# Mutations at the interface between a minibinder and a Bacillota (Fe-S)-binding protein

The target is an (Fe-S)-binding protein from Bacillota, possibly a single domain of it, and the binder is a 94-residue miniprotein.

Target sequence: MEKAELYEMFQKGLASVAGECCLASKADLAAVLVEIFRKKDTQEVAIVESPLLKDTGVVSALKAAGIKTDTDYIRKNAPDDKGGVTEADYGIANLGSLVQMKDNVDDRIVETVADVYVGIVKLSKIVDTFDTMIDIMAETKPFPKFAGIITGPSRTADIECVGTVGVHGPRQYSVVVVKDA

Starting binder sequence: RKKKFRLYSVRYKKLLILIFIDEDGEAYILIRPIEDPDDDSIEKDIKKALLDLQKFLLNNGSYISSISIKTADKIIKYFKNNGYEIHVDEFYIP

Structure prediction before any mutation:
């Protein structure tokens, strides 16, 4: 499947779960994130820094825009930050979903507790269908501690998560697909 | 208080794919390797998954994803449309 068709399928899948989607270059990524959080009136953001997010200067750009940006002590800081950013390991186009395959919980915490969540995924890591993704998982060794599928907003995000567990999805769910990474 | 869940379970190669839907319409997915892939029964793996869901609901200590009900329905439909046997059960978790 051509990359443009794959992006269009992902965008449609994401819209079906009330998510927003845009395409960016590496050069534009930081500016795109600043714009998203400004439009959504977000002044504090928790970020799990991936190599791509470090290389594109996202943290520096957010701070220069006056947005408080937390990269450390995610378990402590993320619940108090309105915004959240993570980079997903994969995207599933026909579901409009992101996938994490990681051994720590920081990404999951940010993705769960943020009111305004922005997921980053490389276009090259978007697979066409759910079965393509579960085949990749089936061949992964060792199997990661967290093999999670992240979707758009929960239908009933509620207070059940307030105590110790963030079991709801974000209130606002945006994905930036990076075309040249 | 006990919470009622509908459980959809599918064996996919060496993986067990579990979708839990509670009485309030919240959905969760757990994907994990089957402990003994030569065993035809997945009952032990389901019991372990129920314990993980309980931990997740109590203290966020397990590795389970919350998913939208729309995404859960799409995944279930995928398995039905491709001829996989889906086991449907109901459970209560304290």
């Amino acid at each position: 499947m051509e990359k443009a068709e794959l992006y269009e399928m992902f965008q449609k899948g994401l819209a079906s779960v009330a998510g927003e989607c845009c395409l960016a270059s590496k050069a534009d990524l930081a500016a795109v994130l600043v714009e998203i959080f400004r439009k959504k009136d977000t002044q504090e953001v928790a970020i799990v820094e991936s190599p791509l997010l470090k290389d594109t200067g996202v943290v520096s750009a957010l701070k220069a825009a006056g947005i408080k940006t937390d990269t450390d002590y995610i378990r402590k800081n993320a619940p108090d930050d309105k915004g959240g950013v993570t980079e997903a390991d994969y995207g599933i186009a026909n579901l409009g979903s992101l996938v994490q395959m990681k051994d720590n919980v920081d990404d999951r915490i940010v993705e769960t507790v943020a009111d305004v969540y922005v997921g980053i995924v490389k276009l090259s890591k978007i697979v066409d269908t759910f079965d393509t993704m579960i085949d990749i998982m089936a061949e992964t060794k060792p199997f990661p501690k967290f093999a999670g599928i992240i979707t758009g907003p929960s239908r009933t995000a509620d207070i059940e998560c307030v105590g110790t567990v963030g079991v709801h999805g974000p209130r606002q769910y945006s994905v930036v697909v990076v075309k040249d990474a | 208080r006990k919470k009622k869940f509908r459980l959809y379970s599918v064996r996919y190669k060496k993986l067990l794919i579990l979708i839990f839907i509670d009485e309030d319409g919240e959905a969760y997915i757990l994907i994990r390797p089957i402990e003994d892939p030569d065993d035809d029964s997945i009952e032990k793996d389901i019991k372990k998954a129920l314990l993980d869901l309980q931990k997740f609901l109590l203290n966020n200590g397990s590795y389970i994803s919350s998913i939208s009900i729309k995404t859960a329905d799409k995944i279930i439909k995928y398995f039905k449309n491709n001829g996989y046997e889906i086991h449907v059960d109901e459970f209560y978790i304290p």

The target's site includes a helical face running from Phe130 to Ala138, a strand from Phe146 to Ile149, a helix bearing Arg108, and a loop around Val167. All structures and binding effects described here are computed, not measured. Each mutant changes the binder and is compared with the running best, initially the starting design.

## D38T

With D38T, predicted binding is unchanged. Neither aspartate nor threonine in this binder loop makes steady contact with the target, so the lost charge appears unimportant. The starting design remains the running best.

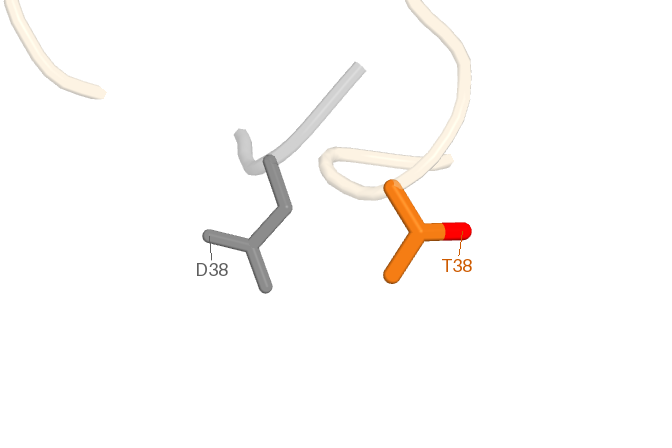
D38T, with no target residue near enough to draw; close-ups show old side chains in gray, new ones in orange and target residues in blue. The close-ups each come from a single predicted structure, whose polar contacts are dashed; a bond that most other predictions lack is treated as absent in the text.

## D24P, I29Y and I64A

Together, D24P, I29Y and I64A are expected to reduce affinity greatly. Previously, the backbone of binder Asp24 hydrogen-bonds to target Arg155, binder Ile29 rests against target Ile149, and binder Ile64 grazes target Arg108 and Phe146. The mutant cannot be placed reliably on the target and is discarded. Proline may distort the loop or tyrosine crowd the interface, but their effects cannot be separated.

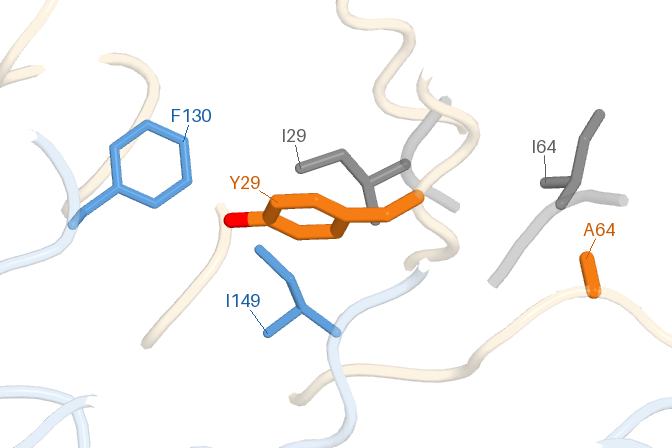
I29Y and I64A, with target Phe130 and Ile149.

## P33A

P33A has no appreciable effect on predicted binding. Alanine, like proline, lies against target Phe143 from the binder's third strand, suggesting that a small nonpolar side chain suffices. Pro33 stays.

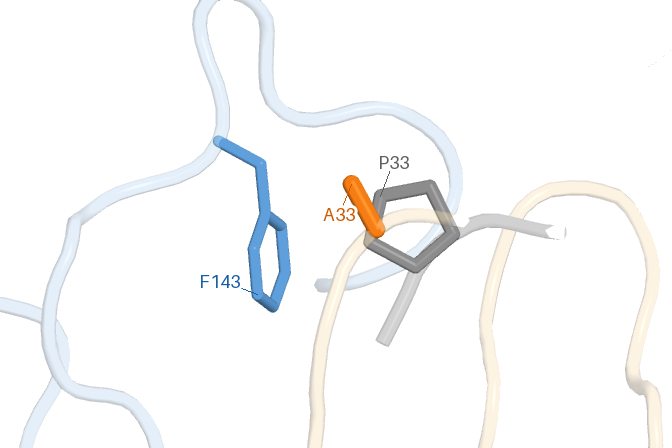
P33A, with target Phe143.

## Y28F

The Y28F mutant is predicted to bind about as tightly as the running best. Binder Tyr28, in the third strand, has no lasting target contact, whereas phenylalanine meets target Val167. This added nonpolar contact brings no evident benefit and is not adopted.

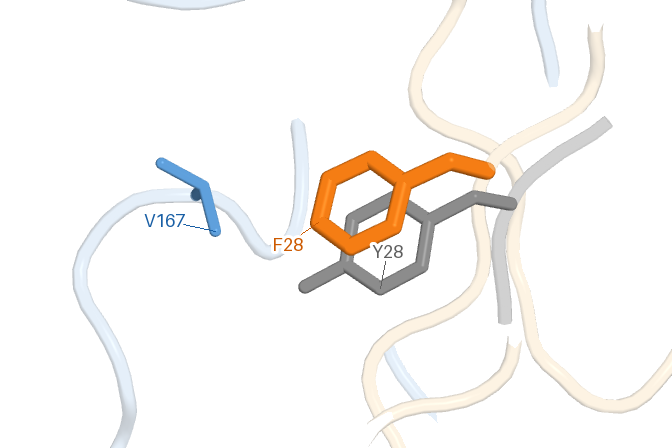
Y28F, with target Val167.

## S66G

For S66G, the predicted effect is negative. Serine and glycine in this binder loop both merely brush target Ile149 and Thr151, and binder Phe56 even gains contact with target Phe146. The contacts do not explain the loss, though glycine may make the loop too flexible. Ser66 is retained.

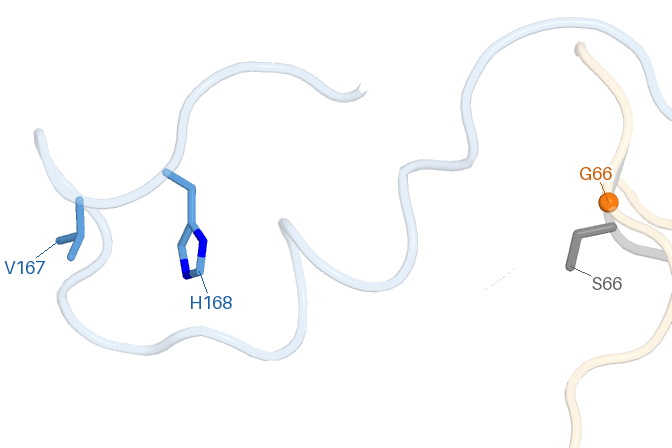
S66G, with target Val167 and His168.

## L58W, K74L and I75A

Combining L58W, K74L and I75A sharply reduces predicted binding. Binder position 58 stays clear of the target. In the binder's second helix, Leu74 still touches target Leu95 but cannot make lysine's hydrogen bond to target Ser16, while Ala75 keeps target Phe130 and loses Leu95. The binder shifts, breaking the hydrogen bonds from its Ser65 and Ser68 to target Ile149 and Thr151. A loosened helix is a plausible cause, and none of the mutations is kept.

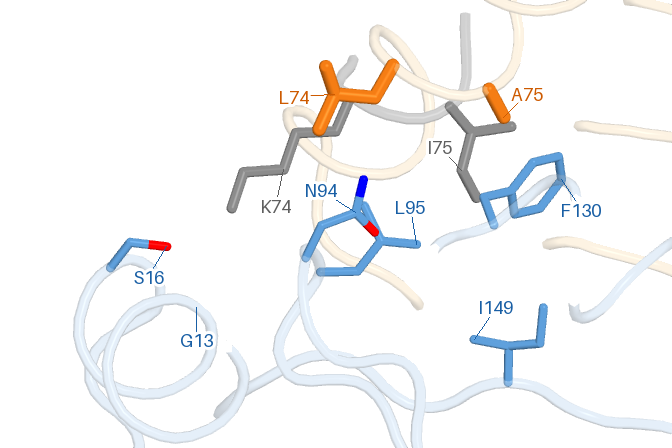
K74L and I75A, with target residues including Ser16, Leu95 and Phe130.

## L58H, N59M and I75F

The mutant carrying L58H, N59M and I75F is predicted to bind much more weakly, and is set aside. Binder Leu58 and Asn59 originally have little or no target contact, while Ile75 sits against target Leu95 and Phe130. An aromatic ring may be too bulky there, but with no dependable binding arrangement and several simultaneous changes, this is conjecture.

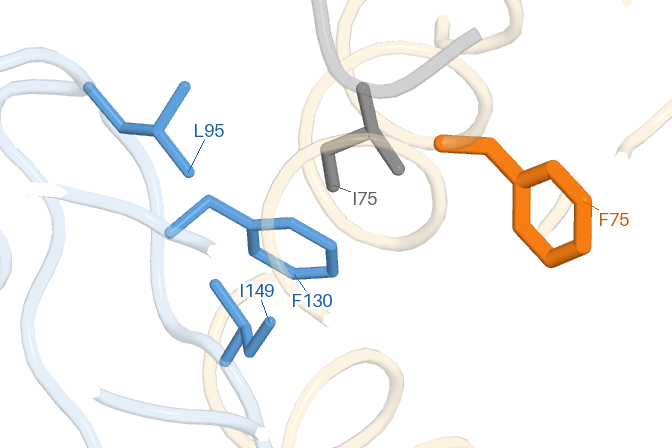
I75F laid onto the earlier design's pose, with target Leu95, Phe130 and Ile149.

## F79N

F79N alone is expected to reduce affinity severely. Binder Phe79, in the second helix, packs against target Phe130, and the smaller, polar asparagine loses that contact. The binder moves, and its Ser68 backbone no longer bonds to target Thr151. The aromatic pairing thus appears to anchor the wider interface, and Phe79 is retained.

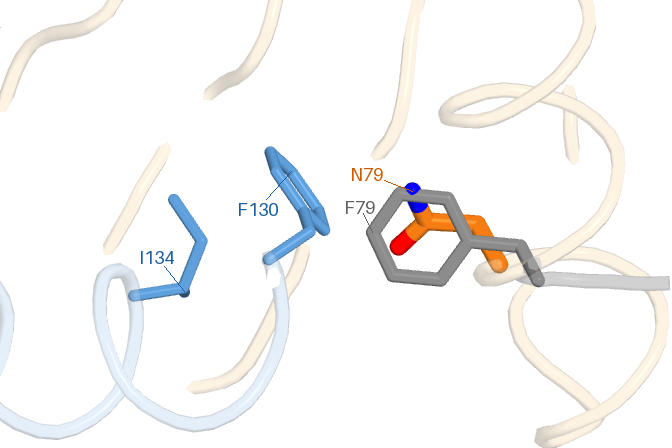
F79N, with target Phe130 and Ile134.

## K3Y, D22W and E26L

With K3Y, D22W and E26L, predicted binding is greatly reduced. Of these binder strand residues, only Glu26 originally reaches the target, lightly touching Ser154 and Thr156. The mutant has no well-defined placement, which so little lost contact cannot explain. Exchanging charged residues for bulky hydrophobic ones may disturb the binder's own sheet. The starting design is still the running best.

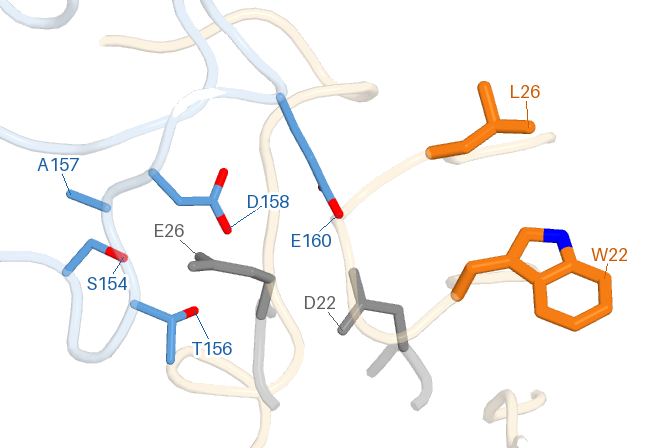
E26L and D22W laid onto the earlier design's pose, with target Ser154, Thr156, Ala157, Asp158 and Glu160.

## K14N, N59S and S66P

Jointly, K14N, N59S and S66P are expected to enhance affinity. Binder Lys14 sits in a loop near the similarly charged target Lys141; asparagine removes that repulsion, touches target Ala138 and hydrogen-bonds to its backbone. Binder Ser59 gives up a marginal contact with target Val165. Binder Pro66 lightly reaches target Thr112, Val167 and Gly169, and may stiffen the loop, consistent with the loss predicted for glycine. No mutation can be credited individually, and all are carried into the new running best.

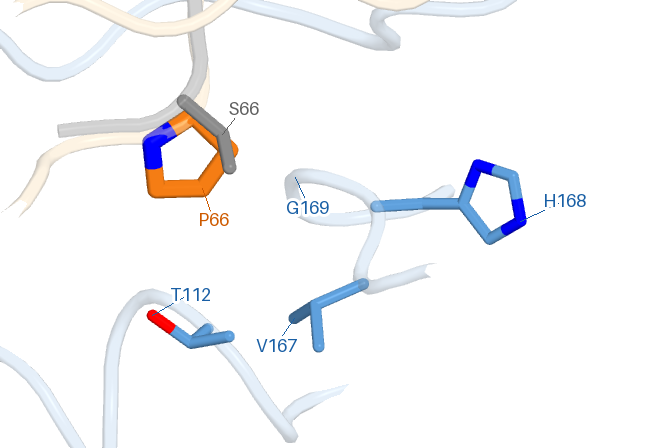
S66P, with target Thr112, Val167, His168 and Gly169.

## Y63N

Y63N improves predicted binding further and becomes the running best. In the binder loop, Tyr63 lies against target Val105, Lys145 and Phe146. Asparagine keeps the Phe146 contact and hydrogen-bonds to target Arg108 and the Lys145 backbone, suggesting that a compact amide suits these polar groups better than a ring. Nearby, the backbone of binder Leu57 gains a hydrogen bond to target Thr164, binder Asn60 bonds to the target's Gly166 backbone, and binder Pro66 settles against target Val167.

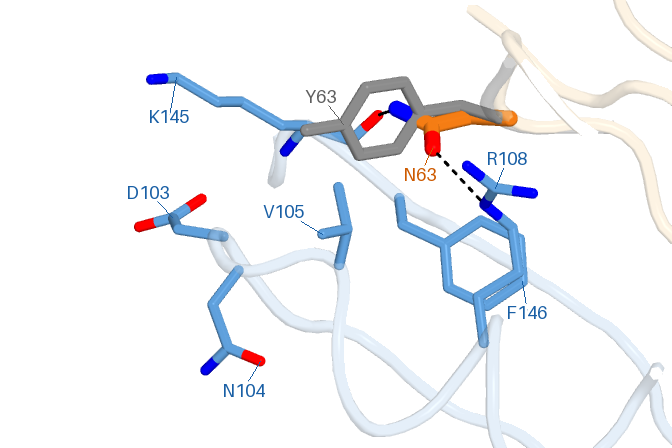
Y63N, with target residues including Val105, Arg108, Lys145 and Phe146.

## R32Q, P33H and L57I

The predicted effect of R32Q, P33H and L57I is negative. Binder position 32 only skims target Phe143 either way, and His33 adds a hydrogen bond to the target's Met137 backbone. However, branched Ile57 in the binder's first helix loses leucine's bond to target Thr164 and most of its contact with Val167. Binder Asn60 also releases target Arg108 and Thr112. These losses probably outweigh the gains, and the mutant is dropped.

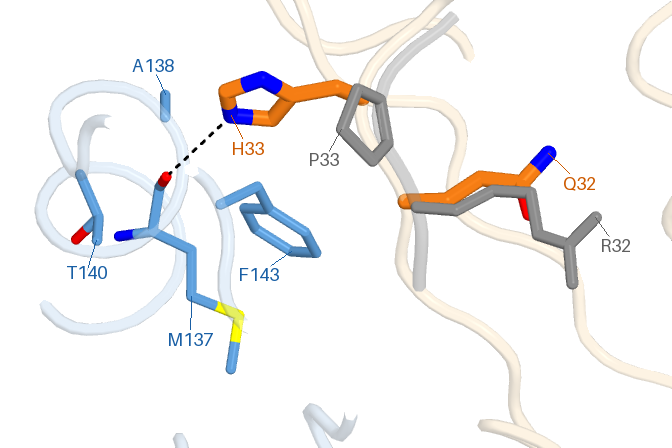
P33H and R32Q, with target Met137, Ala138, Thr140 and Phe143.

## S65M

The S65M mutant is predicted to bind more weakly. Binder Ser65 hydrogen-bonds to the backbone of target Ile149. Methionine forfeits this bond while contacting target Arg108, Thr112, Phe146, Gly148 and Ile150, and binder Asn60 loses its bonds to target Arg108 and Thr112. Extra bulk apparently cannot replace this polar network, so Ser65 stays.

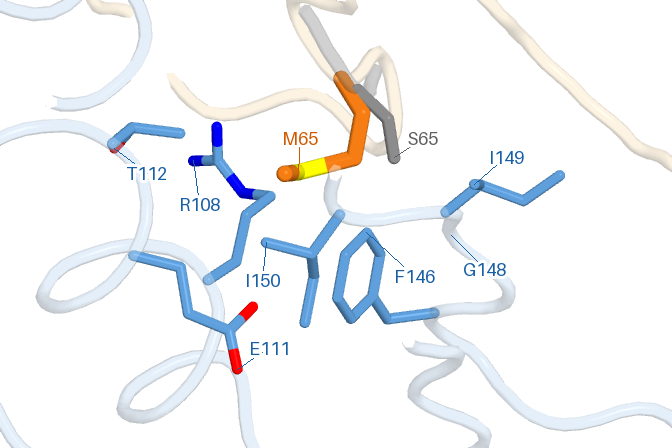
S65M, with target residues including Arg108, Thr112, Phe146 and Ile149.

## K13R, Y28N and S62W

Predicted binding is markedly reduced by K13R, Y28N and S62W, despite new contacts. Binder Arg13 keeps lysine's salt bridge to target Asp135 and adds Glu139, binder Asn28 bonds to the target's Val167 backbone, and binder Trp62 spreads over the target helix from Val105 to Val113. Meanwhile, binder Leu57 and Asn60 lose their bonds to target Thr164 and Arg108, respectively. Tryptophan may displace the loop, although it is not tested alone. The running best stands.

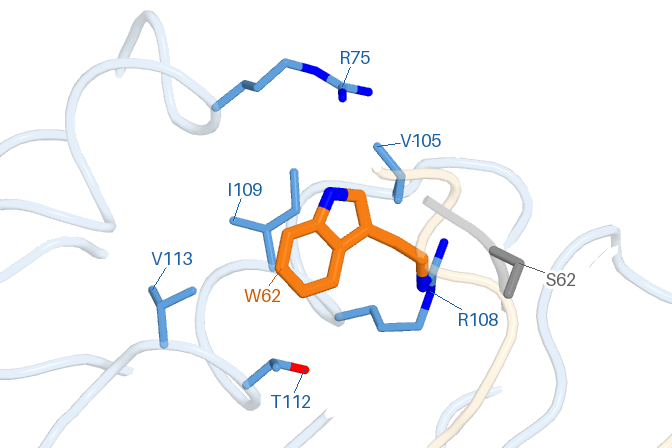
S62W, with target residues including Val105, Arg108, Ile109, Thr112 and Val113.

## L15A, D24V and K74R

L15A, D24V and K74R together are expected to reduce affinity substantially. Binder Leu15, in the second strand, covers target Met137, Ala138 and Phe143; alanine scarcely reaches this patch, and neighbouring Asn14 loses target Ala138. Binder Val24 gains a backbone bond to target Arg155, while binder Arg74 preserves lysine's contacts and adds a bond to the target's Asn94 backbone. Lost hydrophobic packing is the likeliest cause, though unproven, and the mutant is not kept.

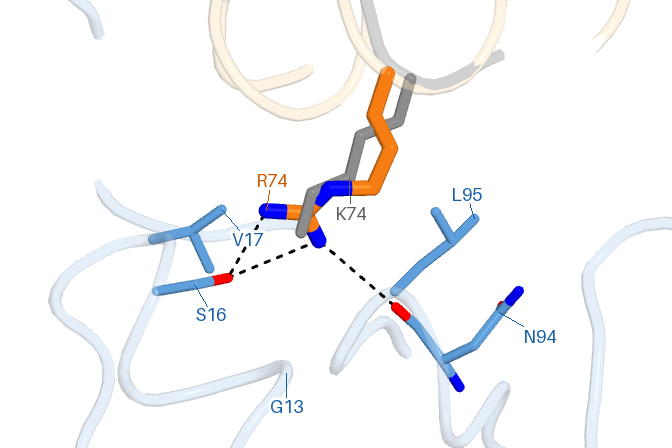
K74R, with target Gly13, Ser16, Val17, Asn94 and Leu95.

## Y78S

Y78S is predicted to weaken binding. Binder Tyr78 lies across target Phe130 and Asp131 from the second helix, whereas serine only grazes Asp131. Binder Ile17 and Ile29 gain contact with target Phe130, but binder Leu57 and Asn60 lose bonds to target Thr164 and Arg108. The ring probably helps seat the binder, and it is retained.

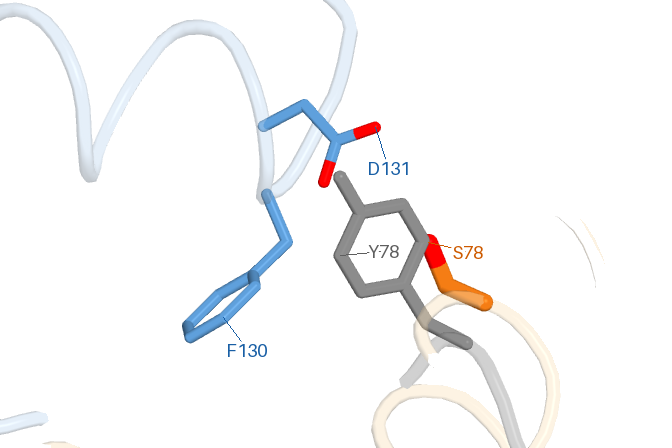
Y78S, with target Phe130 and Asp131.

## S62Q, N63Y and T71S

With S62Q, N63Y and T71S, the predicted effect is strongly negative. Binder positions 62 and 71 keep their respective contacts with target Arg108 and Thr151. Restored Tyr63, however, touches only target Val105, surrendering asparagine's hydrogen bonds, and binder Leu57 and Asn60 lose target Thr164 and Gly166. This agrees with the Y63N result, although the other mutations may contribute. The mutant is discarded.

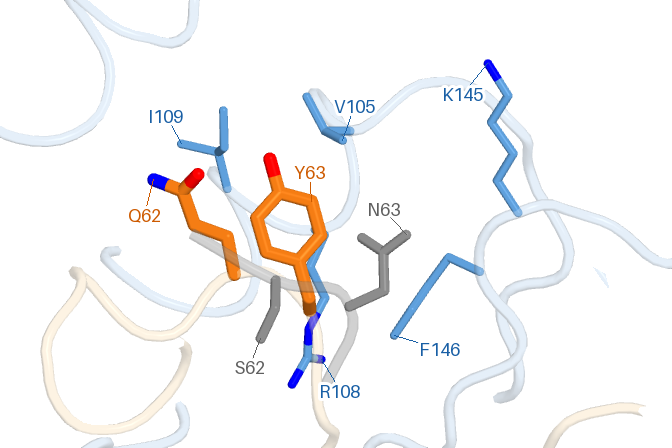
N63Y and S62Q, with target Val105, Arg108, Ile109, Lys145 and Phe146.

## The final design and its interface

The best design overall carries K14N, N59S, Y63N and S66P. It is predicted to bind far more tightly than the starting design, with a confidently modelled interface.

Final binder sequence: RKKKFRLYSVRYKNLLILIFIDEDGEAYILIRPIEDPDDDSIEKDIKKALLDLQKFLLSNGSNISPISIKTADKIIKYFKNNGYEIHVDEFYIP

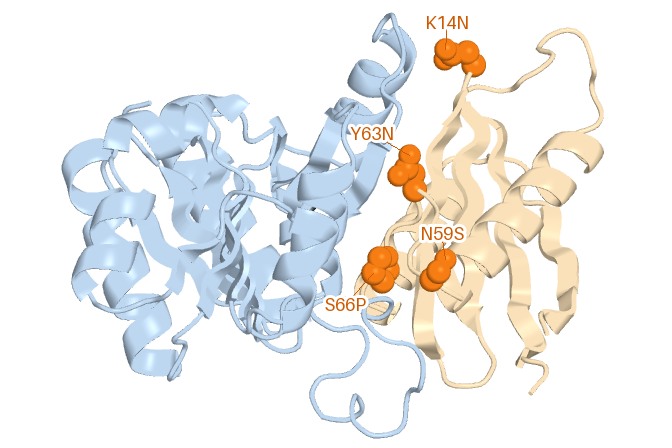
The final complex, with the target in pale blue, the binder in pale orange and side chains that differ from the start as orange spheres.

The predictions favor hydrophobic cover on one part of this target and compact polar residues on another. Target Phe130 calls for aromatic side chains at binder positions 78 and especially 79. Combined mutants suggest, less directly, keeping binder Leu15 against target Met137 and Phe143, binder Ile75 against target Leu95, and binder Leu57 against target Val167.

Around target Arg108 and the backbone from Lys145 to Ile149, the predictions favor short hydrogen-bonding side chains: binder Asn60, Asn63 and Ser65. Proline at binder position 66 and a neutral amide at 14 are favored as part of a group. They disfavor shrinking the hydrophobic anchors, placing glycine at 66, and adding bulk to the polar loop, where extra contacts repeatedly come at the expense of hydrogen bonds.